# Mutating a nanobody against an archaeal STAS domain protein

Target, a STAS domain-containing protein from Archaea: MYKLEFLGDNNFYLKVIGNFPPTVAETFKDEFLKKTEDLDSFSVIVDLSNADLVRLSSIDIILDLLKENNKKLTKSAYIIIHNPPLSEELKYVIEEAKSPKRKIVKSLKEAKKWIGIKDVIIHREDSE

Starting binder, a 112-residue nanobody: EVQLVESGGGLVQAGGSLRLSCVASGIDVEKYLMAWYRQPPGNERDWVATIIRDYISYADSVKGRFTVSRDNAKNTLYLQMNSLEPEDTATYYCWDSADNIWGQGTLVTVSS

A model of the two together, with the target as the first chain:
Amino acid sequence: MYKLEFLGDNNFYLKVIGNFPPTVAETFKDEFLKKTEDLDSFSVIVDLSNADLVRLSSIDIILDLLKENNKKLTKSAYIIIHNPPLSEELKYVIEEAKSPKRKIVKSLKEAKKWIGIKDVIIHREDSE
Amino acid sequence: EVQLVESGGGLVQAGGSLRLSCVASGIDVEKYLMAWYRQPPGNERDWVATIIRDYISYADSVKGRFTVSRDNAKNTLYLQMNSLEPEDTATYYCWDSADNIWGQGTLVTVSS
């Protein structure tokens, strides 16, 4: 399952909860491409703090999306807390996407710093 | 039904080598992220290594001494352990990411 929130100023927040099966990955890919089709550029915070490891078939769908996004991506940050296999999975994905604009961080604060946003309230963070 | 069966554990002297196997059924090991974990006596399970297609990564504590490989025809994951130390004493598990399934484990004891 995922939650996608537009933060304004071409910034997005994606929260992944649990696993990310191929049908969900395709749904996300289609939604995100549609929401960004008229944008020249965007940045994304990807919150993986409640995510499970992802099937390789879903990784392939995600990789296609990331490769398409490289042209428009300003920066993205991936939040992972104390999950070495997930961190290694994501390092594999980032390396395959060949994008230095994508960074693994340990907190939302670090994510905001990396993409260059301030005082932005994220409603889908699961705090309320 | 997915099953993972580890084998190859035993008693070995420090500096020695062992090769662990994880035979899988009900899942193709080449299609998923697979991992080795270990649980030292009285401790939590620690991550040892991960394999994703041709991408292999290791915990710092085992890098340079342990090697993961996969035989797709036998649907088997291997962990070659060299230069073993007493701190490597643990029950070793393989794990599949698709079903969050663990094997029964194989005990490795490294004596000084």

The site combined hydrophobic side chains with several acidic ones. It comprised the target's loop residues Leu53, Val54 and Arg55 and its helical residues Leu56, Ile59, Asp60, Pro84, Pro85, Glu88, Glu89, Lys91, Tyr92 and Glu95. The starting nanobody met it with all three binding loops (CDR1, CDR2 and CDR3) and framework residue Trp47.

All structures and changes in binding described here were computed, not measured at the bench. Numbering runs sequentially along each chain rather than following an antibody scheme. Every mutation was made in the binder, and the parent means the best design at that point.

## Trial 1: isoleucine 52 to threonine, tyrosine 55 to isoleucine

Changing isoleucine 52 to threonine and tyrosine 55 to isoleucine, both in CDR2, was expected to hurt badly. Ile52 had packed against the target's Glu89 and Tyr92, while Tyr55 had hydrogen-bonded to Glu88 and leaned on Tyr92. The mutant had no reliable docking position. Either loss could have been responsible, and the starting design remained the parent.

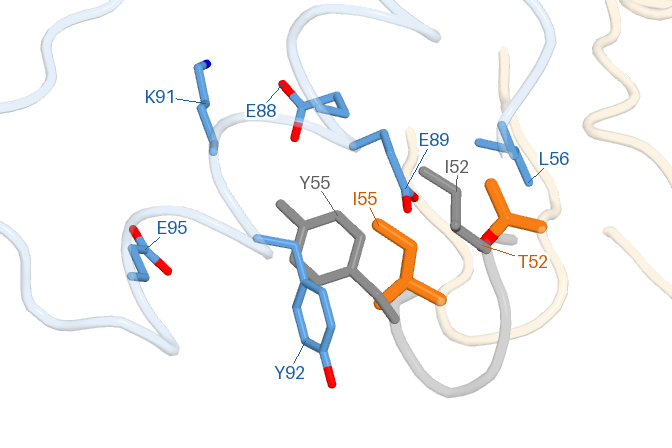
Isoleucine 52 to threonine and tyrosine 55 to isoleucine near target Glu88, Glu89 and Tyr92, with old side chains gray, new ones orange and target residues blue. Each close-up shows one of several predicted models, with close polar atoms joined by dashes; the description keeps to bonds found in a majority of the models.

## Trial 2: tyrosine 32 to valine, leucine 33 to tyrosine

In CDR1, tyrosine 32 to valine with leucine 33 to tyrosine was expected to help. Tyr32 had rested on the target's Arg55, whereas Val32 only grazed Leu56. Tyr33 kept the leucine's packing against target Leu53 and Glu89 and also reached Pro85, hydrogen-bonding to its backbone.

Elsewhere, binder Ile52 traded Glu89 for Leu56, Tyr55 gained Glu95, and Trp47 left the target's Pro84 and Pro85. The new hydrogen bond was a plausible benefit, but this trial could not separate the mutations. Both were carried forward.

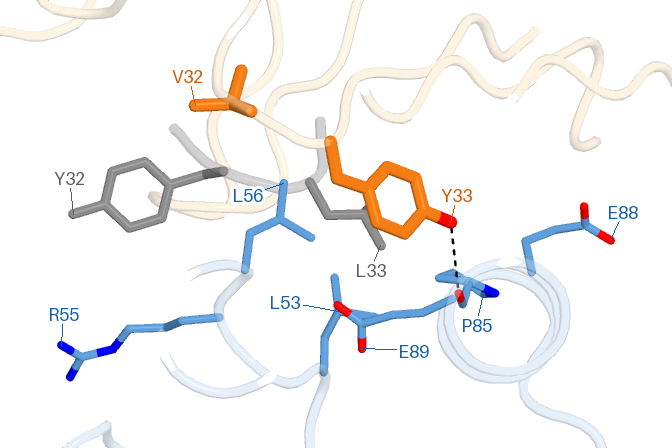
Tyrosine 32 to valine and leucine 33 to tyrosine, with target Leu53, Arg55, Leu56, Pro85 and Glu89.

## Trial 3: tyrosine 55 to aspartate

Tyrosine 55 to aspartate was expected to hurt severely and was discarded. The parent's tyrosine lay across the target's Lys91, Tyr92 and Glu95 and hydrogen-bonded to Glu88. No dependable complex emerged with aspartate, which probably lacked the reach and also brought negative charge toward the glutamates.

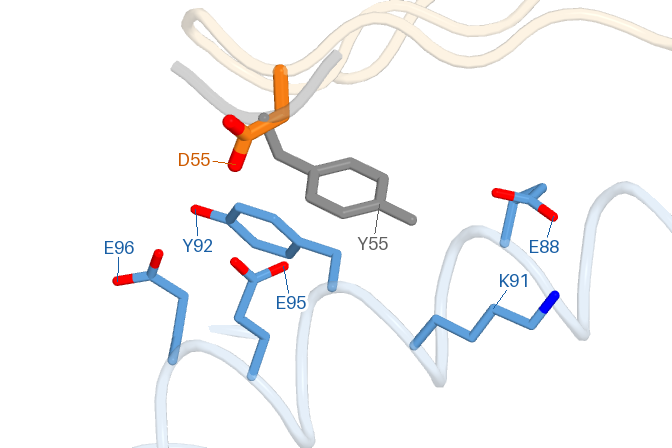
Tyrosine 55 to aspartate beside target Glu88, Lys91, Tyr92 and Glu95.

## Trial 4: tyrosine 33 to arginine

A large loss was expected from tyrosine 33 to arginine, so the parent stayed. Tyr33 had contacted the target's Leu53, Pro85 and Glu89, but the arginine mutant could not be placed with confidence. Although arginine can pair with glutamate, a flexible, charged chain may have been a poor substitute for a ring against leucine and proline.

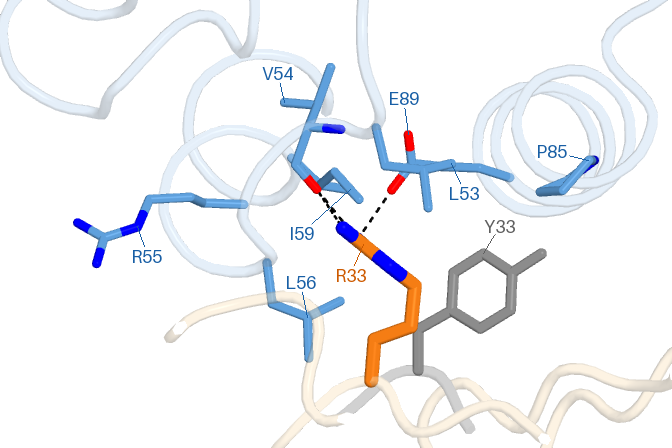
Tyrosine 33 to arginine among target Leu53, Leu56, Pro85 and Glu89.

## Trial 5: isoleucine 52 to glycine

Isoleucine 52 to glycine was expected to hurt greatly and was dropped. Ile52 had packed against the target's Leu56 and Tyr92, and without it the binding mode became uncertain. Removing the side chain presumably left a gap against these hydrophobic partners and may have loosened CDR2.

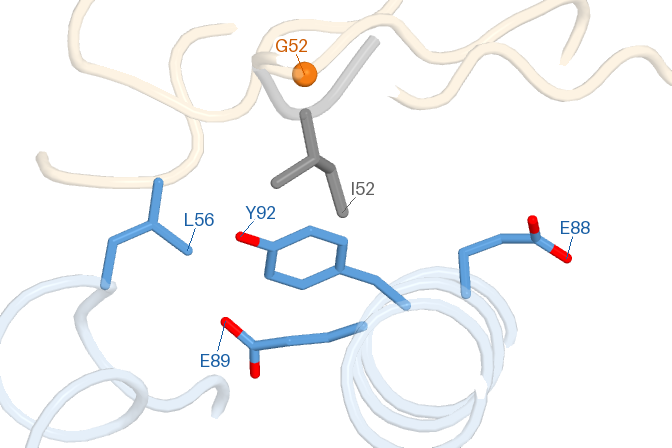
Isoleucine 52 to glycine, laid onto the parent's pose, near target Leu56 and Tyr92.

## Trial 6: isoleucine 52 to valine

Isoleucine 52 to valine was also expected to hurt badly and was rejected. Valine is branched and hydrophobic like isoleucine and only one carbon smaller, yet it gave no trustworthy pose. This suggested that the fit against the target's Leu56 and Tyr92 depended on size and shape as well as hydrophobicity.

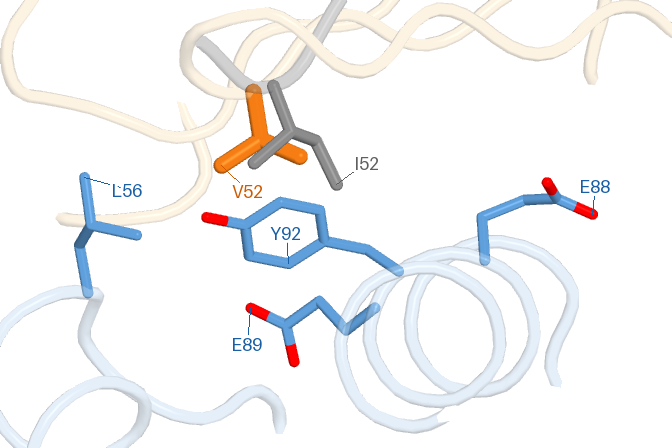
Isoleucine 52 to valine near target Leu56, Glu89 and Tyr92.

## Trial 7: tyrosine 33 to methionine

Tyrosine 33 to methionine was expected to hurt, and the tyrosine was retained. Methionine still packed against the target's Leu53, Pro85 and Glu89, but the hydrogen bond to the Pro85 backbone disappeared. A hydrophobic chain thus seemed enough to preserve docking, with tyrosine's hydroxyl or rigid ring adding something more.

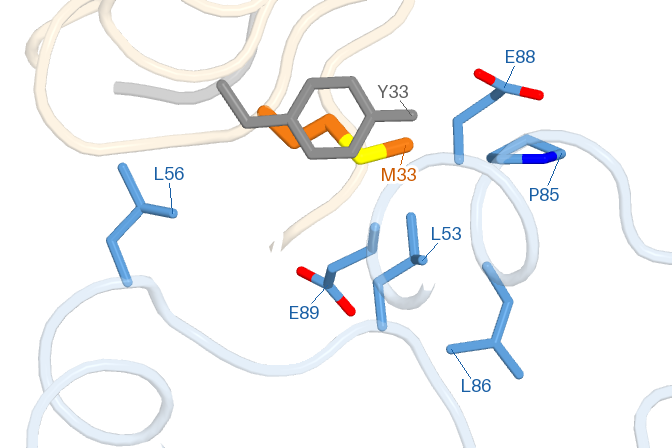
Tyrosine 33 to methionine against target Leu53, Pro85 and Glu89.

## Trial 8: tyrosine 55 to leucine

With tyrosine 55 to leucine, the expected harm was large, and the parent was unchanged. Leucine could not replace the hydrogen bond to the target's Glu88 and offered no flat face for Lys91, Tyr92 and Glu95. The complex became unreliable even without an added charge, pointing to the loss of tyrosine itself.

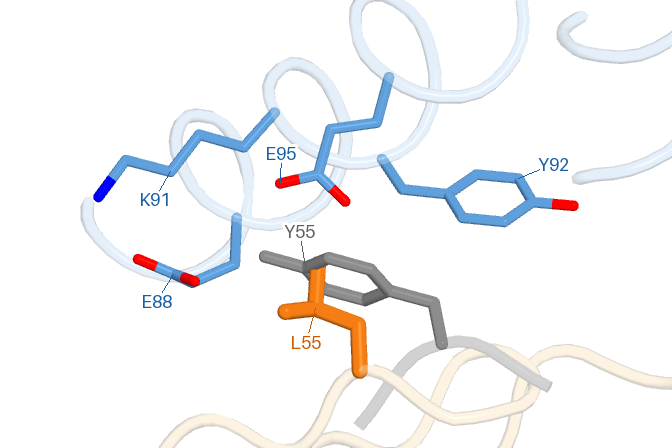
Tyrosine 55 to leucine beside target Glu88, Lys91, Tyr92 and Glu95.

## Trial 9: isoleucine 52 to alanine

Isoleucine 52 to alanine was expected to hurt heavily and was set aside. No convincing docking remained. A lone methyl group was probably too short to reach the target's Leu56 and Tyr92 as isoleucine had, in keeping with the glycine and valine results.

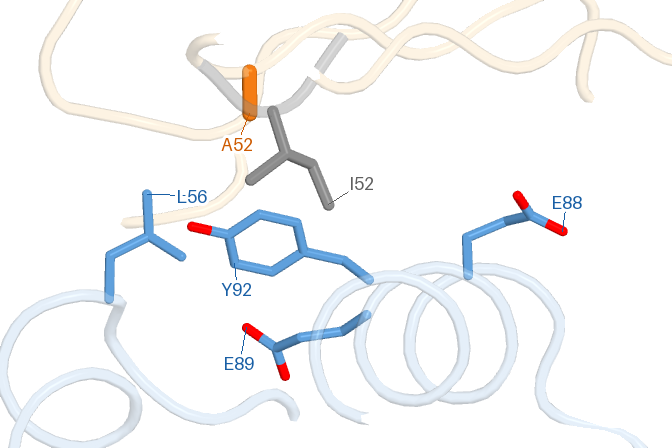
Isoleucine 52 to alanine, laid onto the parent's pose, near target Leu56 and Tyr92.

## Trial 10: tyrosine 55 to lysine

Tyrosine 55 to lysine was expected to do substantial harm and was not kept. A positive charge might in principle have suited the target's Glu88 and Glu95, but the binder's placement became doubtful. Charge apparently could not make up for the ring's packing and the hydroxyl's hydrogen bond.

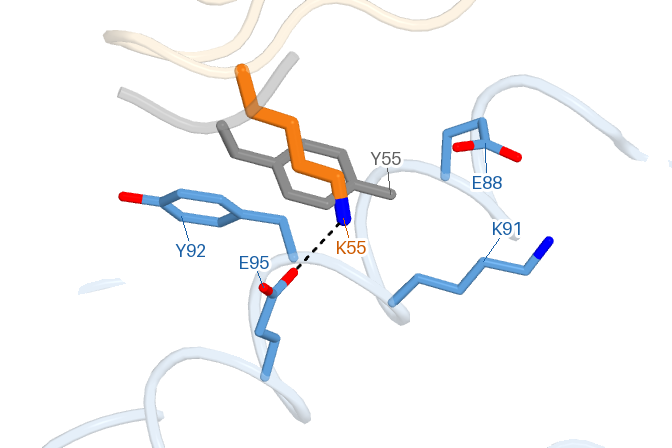
Tyrosine 55 to lysine beside target Glu88, Lys91, Tyr92 and Glu95.

## Trial 11: aspartate 54 to asparagine

Aspartate 54 to asparagine, in CDR2, was expected to help and entered the parent. Neither residue touched the target consistently, so direct contacts did not explain the gain. Removing a negative charge near an acidic site, or altering the loop's preferred shape, were possible reasons.

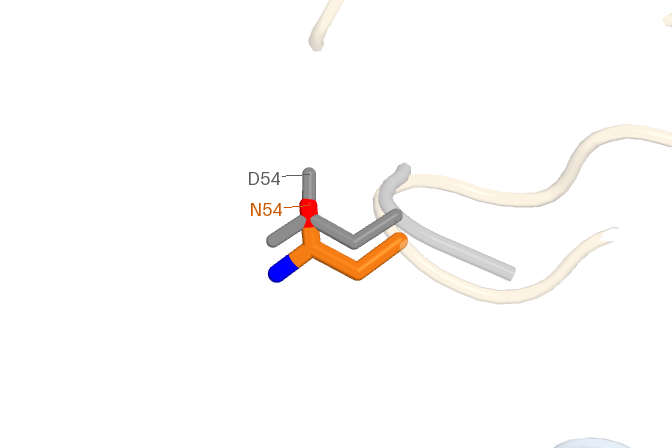
Aspartate 54 to asparagine, with no target residue close enough to be drawn.

## Trial 12: tyrosine 55 to aspartate

Retested in the new parent, tyrosine 55 to aspartate was again expected to hurt severely and was discarded. The tyrosine had kept the same contacts with the target's Glu88, Lys91, Tyr92 and Glu95, and the mutant again lacked a credible pose. Neutralizing neighboring binder position 54 had not made aspartate acceptable here.

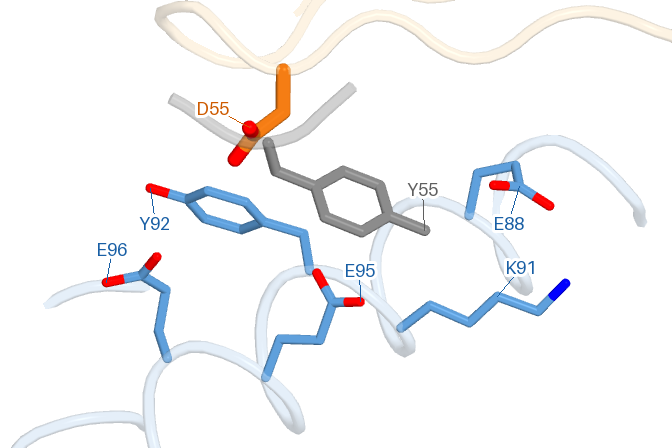
Tyrosine 55 to aspartate in the Asn54 parent, near target Glu88, Lys91, Tyr92 and Glu95.

## Trial 13: tyrosine 33 to phenylalanine, arginine 53 to valine

Together, tyrosine 33 to phenylalanine and arginine 53 to valine were expected to hurt greatly, and neither was kept. In this parent, Tyr33 packed against the target's Leu56, Pro85 and Glu89 and still hydrogen-bonded to the Pro85 backbone. Arg53, in CDR2, formed a salt bridge with target Asp60, hydrogen-bonded to Tyr92 and lay against Leu56. The replacements could supply none of these polar interactions, and docking became uncertain, though the blame could not be divided.

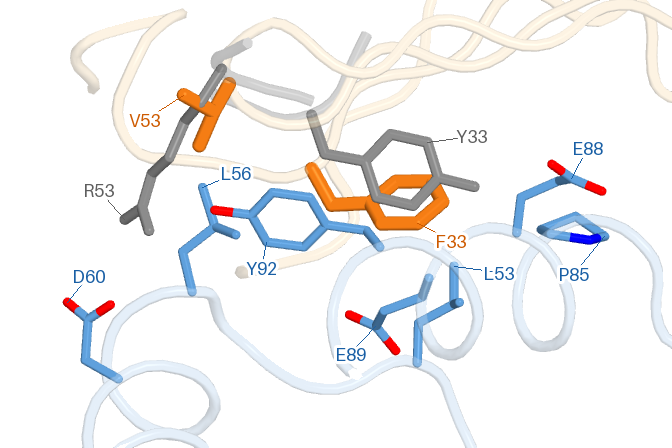
Tyrosine 33 to phenylalanine and arginine 53 to valine, with target Leu56, Asp60, Pro85, Glu89 and Tyr92.

## Trial 14: serine 57 to tyrosine

Serine 57 to tyrosine, in CDR2, was expected to hurt badly and was dropped. The small serine had hydrogen-bonded to the target's Glu88. Tyrosine also carries a hydroxyl, but it yielded no reliable complex, probably because its ring was too bulky so close to the target's helix.

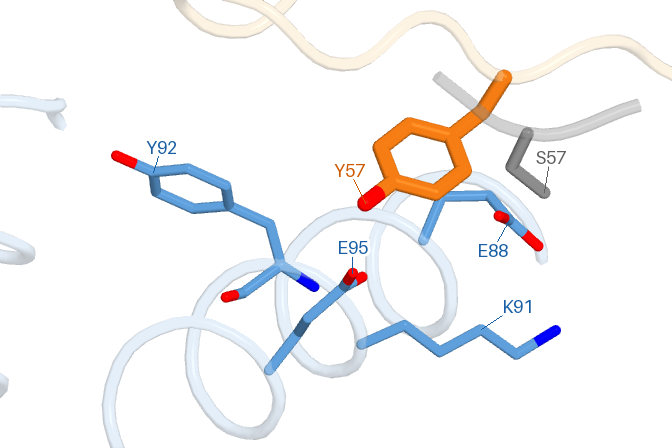
Serine 57 to tyrosine near target Glu88, Lys91 and Tyr92.

## Trial 15: arginine 53 to isoleucine

On its own, arginine 53 to isoleucine was expected to cause a large loss, leaving the parent in place. Isoleucine might have packed against the target's Leu56, but it could neither pair with Asp60 nor hydrogen-bond to Tyr92. The lack of a dependable pose suggested that arginine's reach and charged tip mattered.

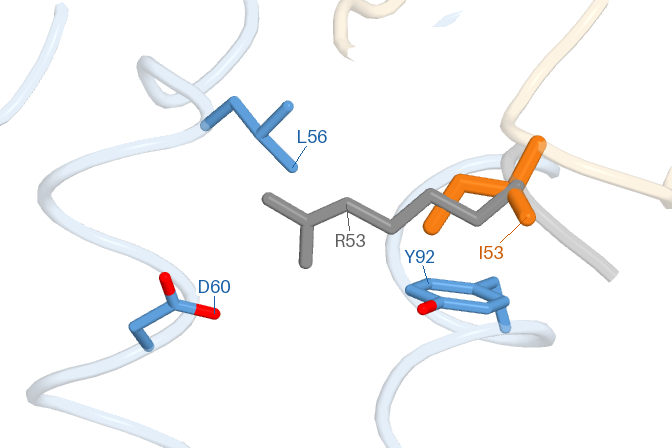
Arginine 53 to isoleucine near target Leu56, Asp60 and Tyr92.

## Trial 16: serine 57 to glycine

Serine 57 to glycine was expected to help greatly and was carried forward. Glycine gave up the serine's hydrogen bond and only brushed the target's Glu88, but the interface rearranged around it. Binder Tyr33 left Pro85 and its backbone, packed against Ile59 and hydrogen-bonded to Glu89. Binder Trp47 regained Pro84, while Thr50 lost contact with Glu88.

Taken with the tyrosine result, this suggested that space or backbone freedom at position 57 was worth more than the hydrogen bond, perhaps by letting the nanobody settle into a better fit.

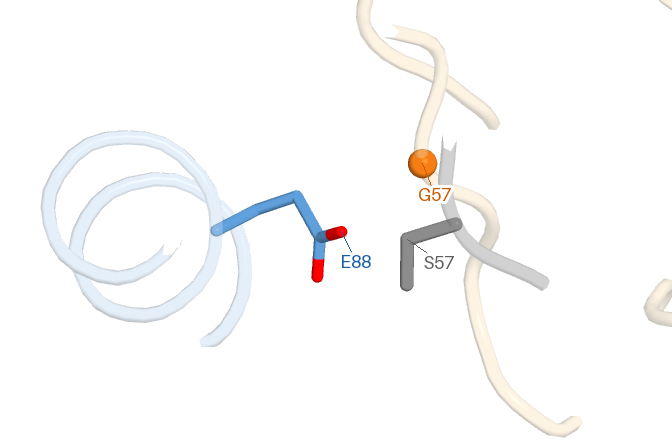
Serine 57 to glycine beside target Glu88.

## Trial 17: tyrosine 33 to phenylalanine, isoleucine 52 to threonine

Combining tyrosine 33 to phenylalanine with isoleucine 52 to threonine was expected to hurt severely, so the parent stood. Phenylalanine lacked the hydroxyl for Tyr33's bond to the target's Glu89, and threonine put a smaller, polar group where Ile52 had met Tyr92. No confident docking survived. Earlier trials made the change at position 52 a plausible cause, but neither mutation was tested alone.

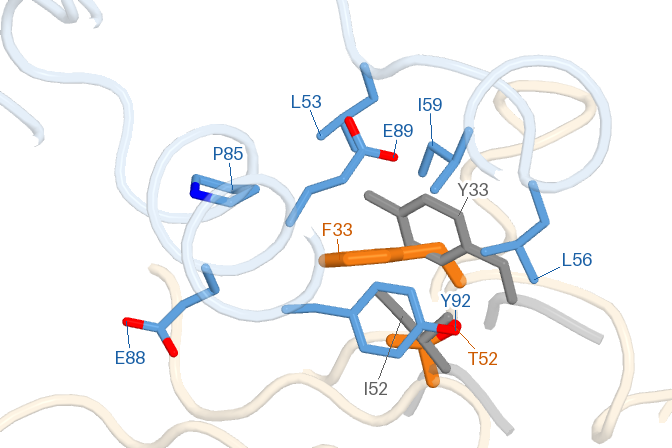
Tyrosine 33 to phenylalanine and isoleucine 52 to threonine, with target Ile59, Glu89 and Tyr92.

## The resulting design

The best design came from trial 16 and differed from the start by Val32, Tyr33, Asn54 and Gly57. Its modelled interface was confident, and it was expected to bind far better than the starting nanobody.

Final sequence: EVQLVESGGGLVQAGGSLRLSCVASGIDVEKVYMAWYRQPPGNERDWVATIIRNYIGYADSVKGRFTVSRDNAKNTLYLQMNSLEPEDTATYYCWDSADNIWGQGTLVTVSS

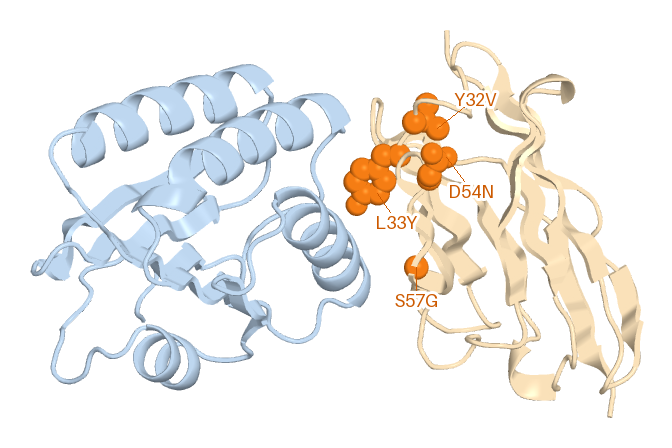
The whole final complex, with the target pale blue, the binder pale orange and the side chains that differ from the start as orange spheres.

## What this target wants from a binder

The predictions favored a CDR2 built around the target's Tyr92. Binder position 52 needed isoleucine's full hydrophobic bulk against that ring. Position 53 favored arginine, which linked target Asp60, Leu56 and Tyr92. Position 55 favored tyrosine, hydrogen-bonding to target Glu88 and packing along Tyr92 and Glu95. In CDR1, position 33 did best with tyrosine, which finally met target Ile59 and Glu89. Glycine was preferred at binder position 57 and asparagine over aspartate at 54, while the value of Val32 alone remained unknown.

Other contacts were modelled but never tested by mutation. Binder Trp47 covered the target's Pro84, Pro85 and Glu88. In CDR3, Trp95 packed against target Leu53, Ser97 hydrogen-bonded to the backbone of Val54, and the Ala98 backbone hydrogen-bonded to Arg55.

The predictions argued against shrinking binder position 52, swapping Arg53 for a branched hydrophobic residue, putting an aliphatic or charged side chain at 55, or adding bulk at 57. Despite the acidic site, positive charge was no substitute for tyrosine at either 33 or 55.